# Designing a minibinder for OrgA/MxiK

The target is the type III secretion apparatus protein OrgA/MxiK from Chromobacterium.

Target sequence: MADTGLGSQACAILFDPLGYLHRERLSLPDEMRGGGQRAAVNDMLIAAYRLDTAWPAGPHSHATRQWLRHWARLPQAAYLMGCQLLRPSLARQGALLRLPPWARDFAAMPLAAPAAPALPRAPDHADLLAAGYGQLLAWSGQLPRALVQRLPLLFPPAAVLAARPAALPDPLLLTLALQHAQRHPHSPSFLH

Starting binder: MSEESDEQREVRRYAKRRLKKIIKYLIKFLEETANSDSPKVKYLRKEAKKWIKVLRKRLKKLE

In silico complex, binder last:
Amino acid sequence: MADTGLGSQACAILFDPLGYLHRERLSLPDEMRGGGQRAAVNDMLIAAYRLDTAWPAGPHSHATRQWLRHWARLPQAAYLMGCQLLRPSLARQGALLRLPPWARDFAAMPLAAPAAPALPRAPDHADLLAAGYGQLLAWSGQLPRALVQRLPLLFPPAAVLAARPAALPDPLLLTLALQHAQRHPHSPSFLH
Amino acid sequence: MSEESDEQREVRRYAKRRLKKIIKYLIKFLEETANSDSPKVKYLRKEAKKWIKVLRKRLKKLE
């Protein structure tokens, strides 16, 4: 069943990367974020990143609909998934207690055993984000090319460079992370 | 003849609207700077005119 807002969300993702581009990738004065100036900057970003604007005919898979609906929450979901993937490493040096309060309840959930290798040190925010980004990358074969191309733009460059794709997508972990992010929208600013 | 879905039509209409918005912005820039003597502004006006030409071609392809 089609969601009436998915076409609008697709347009925003395709043509307005400024709406979700991670702040480390471009700093832009507020007066340039509206009107024709915003449209011009978005066109430059599309050209510079060689972003495809072709959009596939439907029907969309469940995964595609999920990613369109929750696009802006993907960095938050990646961080939360990282907390689960690196959960054994969070026991080191009180790292669990240093998590943002927003993430602690999710990190503590007794979910299935993590697939990611343990770190030899307490994970920092970048480690957690990179682990979750690797989980998102595992979905690449199931998503429109336009979304796969744009996924890195949501993340700081360091997290993208550090990440290794997970072997398999984990639909339950992603769904739970997105639900948590939706219920708790005041995530830390470093995820924006 | 591959039929365009409703969603693909929405995407194409949005693409057209954003190109028109950029063109309008560039034309307004040209109008507001018509009497400038600044060499930097003269350069930017030249680039804006080139950009409008490119964008009008792209817009026509979406018609």

Every structure and binding outcome here comes from computation, not measurement.

## Trial 1: E7D

Does E7D leave predicted binding intact?

Yes, essentially untouched. In the binder's first helix, Glu7 rests against the target's Gly7, Trp55 and His60 and hydrogen-bonds to each, in Gly7's case through the backbone. The shorter Asp7 keeps only the bond to His60. The contacts do not explain why this loss costs so little. The starting design remains the incumbent.

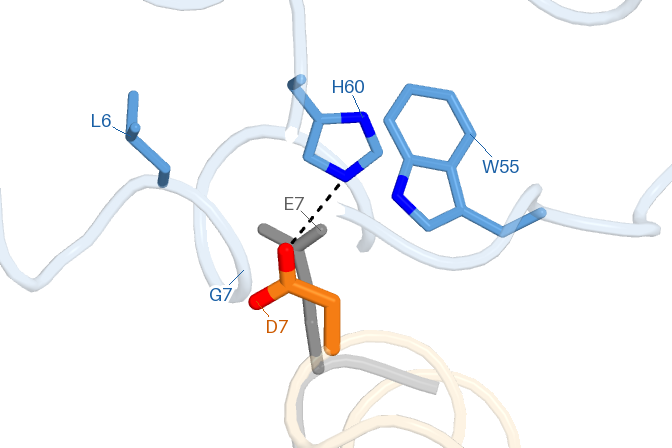
E7D, with the old side chain in gray, the new one in orange, and target Leu6, Gly7, Trp55 and His60 in blue. Here and below, any dashes link polar atoms that lie close in one sampled model; only those that persist from model to model count as bonds in the text.

## Trial 2: Y25F

Is Y25F deleterious to modelled binding?

No; it is advantageous. Tyr25, in the binder's first helix, lies against target Gly36 and Gln37. Phe25 keeps these contacts and adds target Ala40. Without its hydroxyl, the ring probably settles more easily on this patch of backbone and small side chains. Y25F is carried forward.

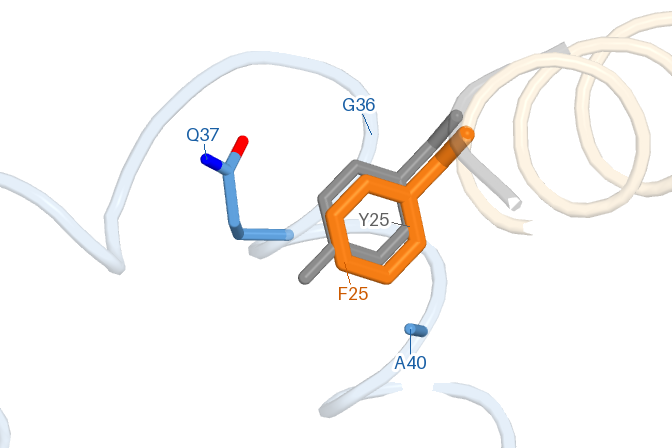
Y25F beside target Gly36, Gln37 and Ala40.

## Trial 3: F25L

What is the binding consequence of F25L?

Greatly reduced predicted binding. The binder's Phe25 covers target Gly36, Gln37 and Ala40, whereas the leucine variant cannot be placed reliably on the target. Leucine is also hydrophobic, so the reach and flat face of the ring seem to matter. Phe25 stays.

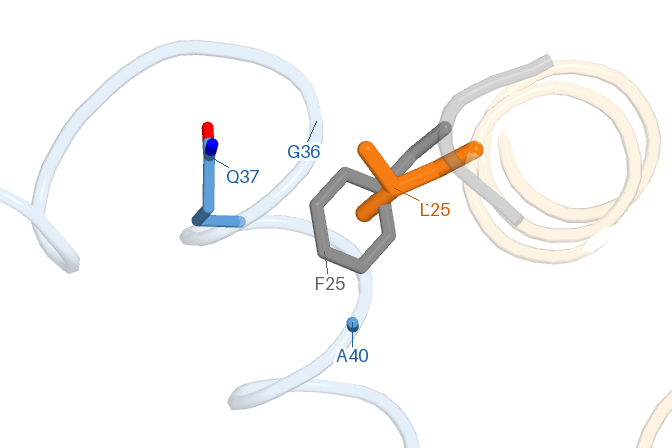
F25L with target Gly36, Gln37 and Ala40.

## Trial 4: F25N

Does F25N preserve computed binding?

No, it impairs it severely. A short polar amide replaces the binder's ring, and no dependable bound arrangement emerges. Asparagine probably offers too little surface to cover target Gly36, Gln37 and Ala40. The incumbent stands.

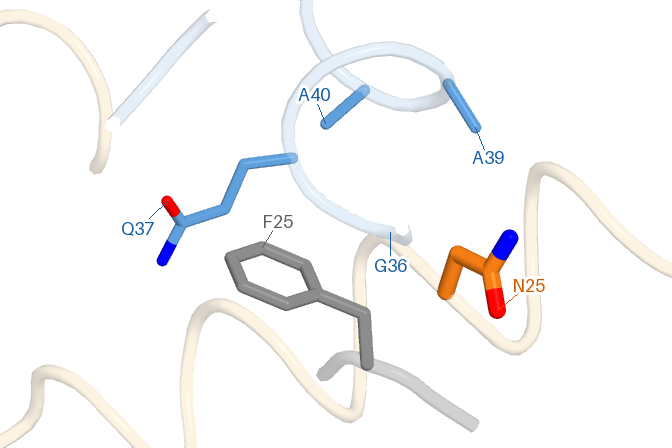
F25N near target Gly36, Gln37, Ala39 and Ala40.

## Trial 5: Y14H/I22V

Is Y14H/I22V expected to harm binding?

Yes, badly. Along the incumbent's first helix, Tyr14 meets target Cys11 and Phe15, while Ile22 meets target Ala39, Ala40 and Asp43. The variant's placement is uncertain. Both replacements are smaller and may loosen the packing, but their effects cannot be separated. Neither is kept.

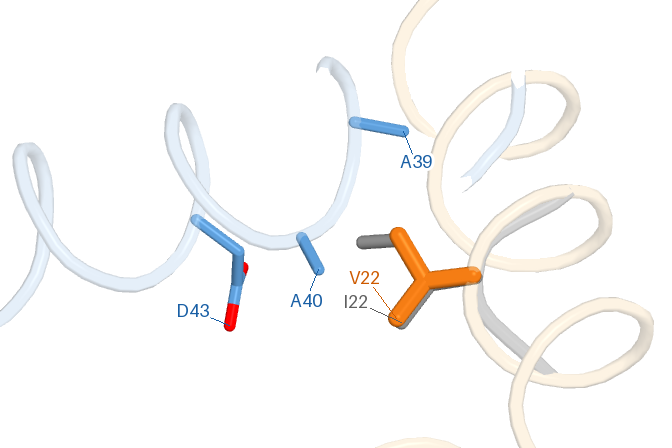
The I22V change with target Ala39, Ala40 and Asp43.

## Trial 6: Y14L

What does Y14L do to binding?

It reduces predicted binding. The binder sits differently, and Leu14 has no lasting contact with the target, where Tyr14 touches target Cys11 and Phe15. This suggests that the tyrosine ring helps hold the helix in position. Tyr14 is retained.

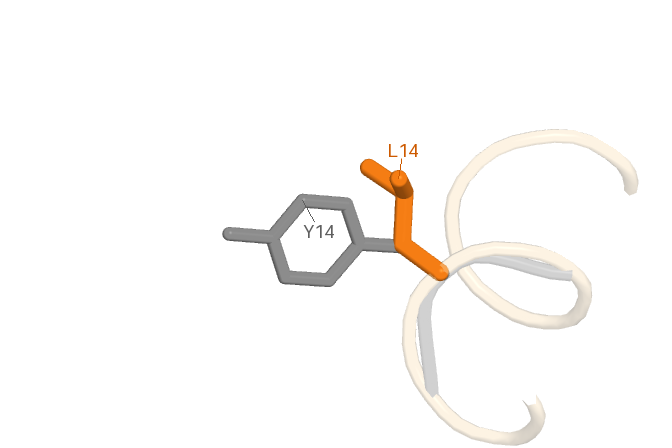
Y14L, with the incumbent overlaid on the variant's pose and no target residue near enough to draw.

## Trial 7: A15K/I22V

Does A15K/I22V leave modelled binding intact?

No, it greatly impairs it. The binder's Ala15 tucks against target Phe15, and its Ile22 against target Ala39, Ala40 and Asp43. The variant has no convincing fit. A long, charged lysine may crowd the target's ring, and valine may leave a gap. I22V also appears in trial 5, but again with a partner, so its own cost is unknown. Both changes are dropped.

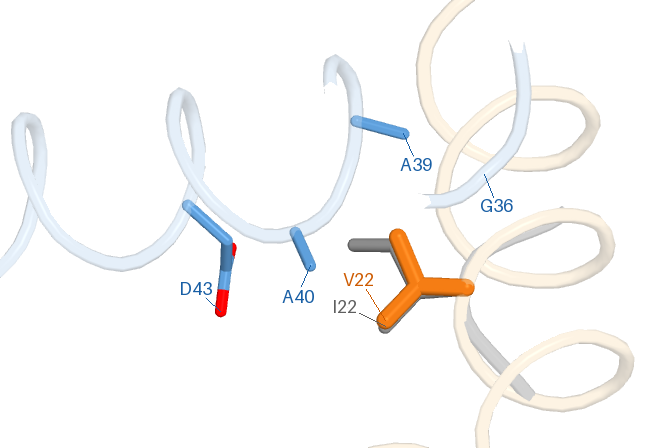
I22V overlaid on the incumbent's pose, with target Gly36, Ala39, Ala40 and Asp43.

## Trial 8: W51D/R58F

Is W51D/R58F deleterious to computed binding?

Yes, highly deleterious. From the binder's second helix, Trp51 leans on target Ala40 and Met44, and Arg58 forms a salt bridge with target Asp43. The variant yields no trustworthy complex. Aspartate brings charge to a nonpolar patch and phenylalanine cannot form the salt bridge, so either or both could be responsible. The incumbent is unchanged.

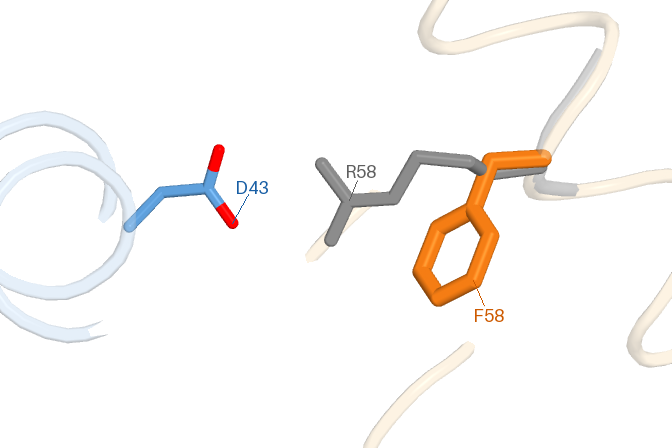
R58F superimposed on the incumbent's pose, beside target Asp43.

## Trial 9: E7A/R58T

How does E7A/R58T affect binding?

Predicted binding falls sharply, and the binder's position becomes unclear. Alanine cannot make the side-chain hydrogen bonds from binder Glu7 to target Trp55 and His60. Threonine cannot replace the salt bridge from binder Arg58 to target Asp43. The tolerance of E7D does not settle which loss matters, since aspartate keeps the charge and a hydrogen bond. Neither change is adopted.

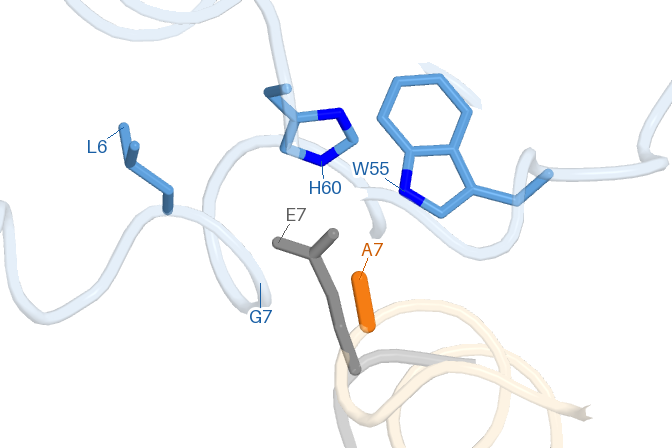
E7A placed on the incumbent's pose, with target Leu6, Gly7, Trp55 and His60.

## Trial 10: E7R/F25L

Is binding expected to hold up under E7R/F25L?

No, it is predicted to be far weaker, with no reliable placement. The changes reverse the binder's charge near target Trp55 and His60 and remove its ring from target Gly36, Gln37 and Ala40. F25L alone already causes a large loss, so little can be concluded about E7R. The incumbent stays.

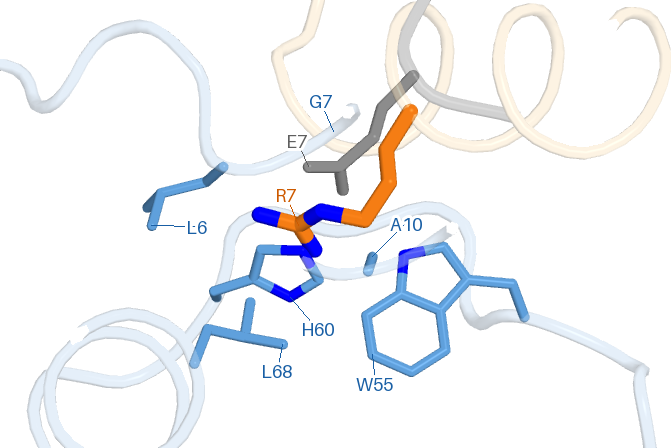
E7R overlaid on the incumbent's pose, among target residues including Gly7, Trp55 and His60.

## Trial 11: R18H

Is R18H detrimental to predicted binding?

No; it is beneficial. In the incumbent's first helix, Arg18 touches target Phe15 and Ala39 and hydrogen-bonds to the Phe15 backbone. His18 still touches both, but also rests against target Asp43 and hydrogen-bonds to it instead. A compact polar ring may suit this boundary between nonpolar and acidic surface.

The gain comes despite lost packing elsewhere: binder Glu7 with target His60, binder Val11 with target Phe15, and binder Lys21 with target Gly36. R18H joins Y25F in the incumbent.

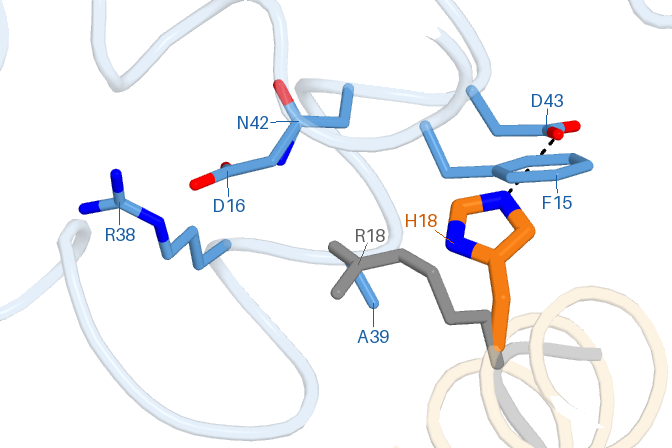
R18H among target residues including Phe15, Ala39 and Asp43.

## Trial 12: A15G

What is the consequence of A15G for binding?

Much weaker modelled binding. The methyl group of binder Ala15 contacts target Phe15, and without it no well-defined complex forms in the prediction. Glycine also tends to destabilize helices, so lost packing and extra flexibility may both contribute. Ala15 stays.

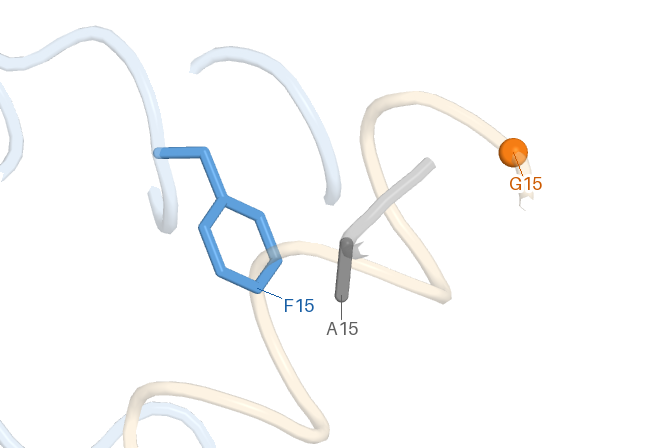
A15G superimposed on the incumbent's pose, next to target Phe15.

## Trial 13: F25Q

Does F25Q leave computed binding intact?

No, it impairs it heavily, leaving the binder without a credible position. Glutamine is longer than asparagine, but its flexible polar chain is apparently no substitute for a ring over target Gly36, Gln37 and Ala40. The incumbent keeps Phe25.

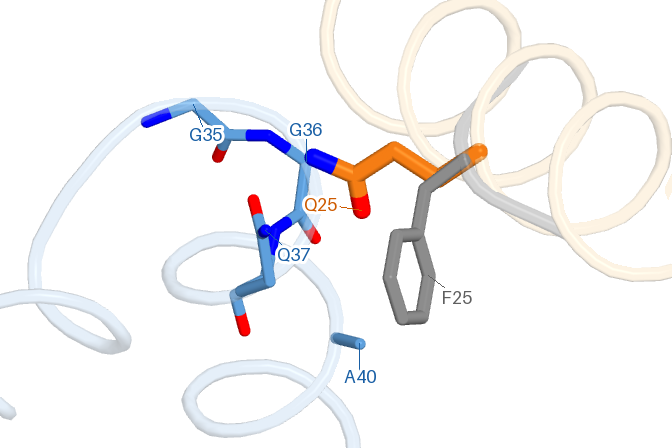
F25Q placed on the incumbent's pose, with target Gly35, Gly36, Gln37 and Ala40.

## Trial 14: Y14M/F25S

Is Y14M/F25S harmful to predicted binding?

Yes, very. The binder loses the ring facing target Cys11 and Phe15 along with the ring facing target Gly36, Gln37 and Ala40, and its bound arrangement is unresolved. This agrees with the earlier losses of either ring, though methionine's own effect is not isolated. Both changes are discarded.

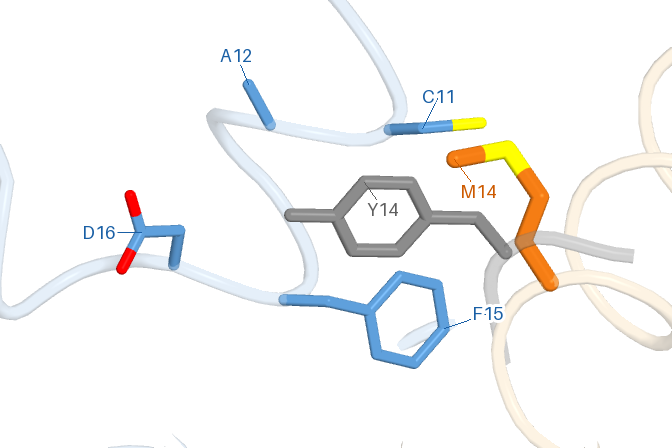
Y14M with target Cys11, Ala12, Phe15 and Asp16.

## Trial 15: K21T/V54D

What does K21T/V54D mean for binding?

Enhanced predicted binding. In the binder's first helix, Thr21 touches target Ala39 just as Lys21 does. In its second, neither Val54 nor Asp54 makes a persistent target contact. The contacts do not explain the gain, and neither change can be credited alone. Both are carried forward.

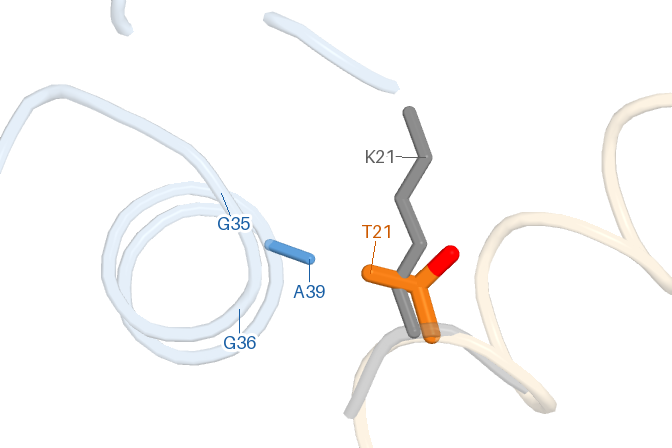
K21T beside target Gly35, Gly36 and Ala39.

## The resulting design

The best design carries R18H/K21T/Y25F/V54D. It is predicted to bind far better than the start, with a confidently modelled interface.

Final binder: MSEESDEQREVRRYAKRHLKTIIKFLIKFLEETANSDSPKVKYLRKEAKKWIKDLRKRLKKLE

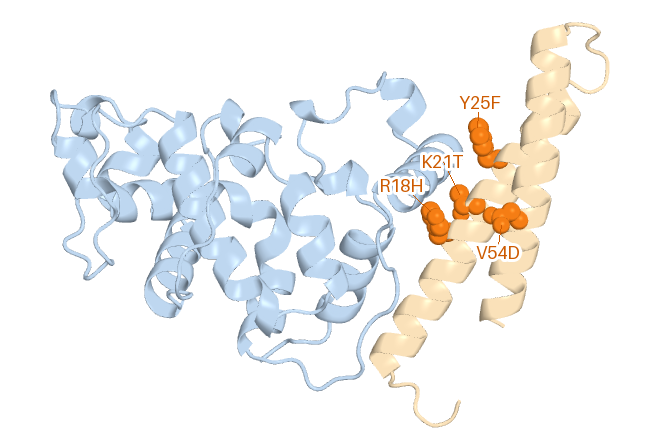
The final complex, with the target in pale blue, the binder in pale orange and the changed side chains as orange spheres.

## What this target wants from a binder

The predictions favor a first helix that lays rings against the target. Binder position 25 does best with phenylalanine over target Gly36, Gln37 and Ala40, with tyrosine next. Position 14 favors tyrosine against target Cys11 and Phe15, position 15 favors alanine against that same Phe15, and position 18 favors histidine over arginine, reaching target Asp43.

Other preferences are less certain. Binder position 7 accepts either acidic residue near target His60. The binder's hydrophobic Ile22 and Trp51 around target Ala40, its positive Arg58 opposite target Asp43, and its Thr21 and Asp54 are supported only by paired changes. Binder Gln8, Glu10 and Val11 also contact the target but are untested.

The predictions disfavor leucine or polar amides at binder position 25, leucine at 14 and glycine at 15, as well as replacing Arg58 together with Glu7 or Trp51.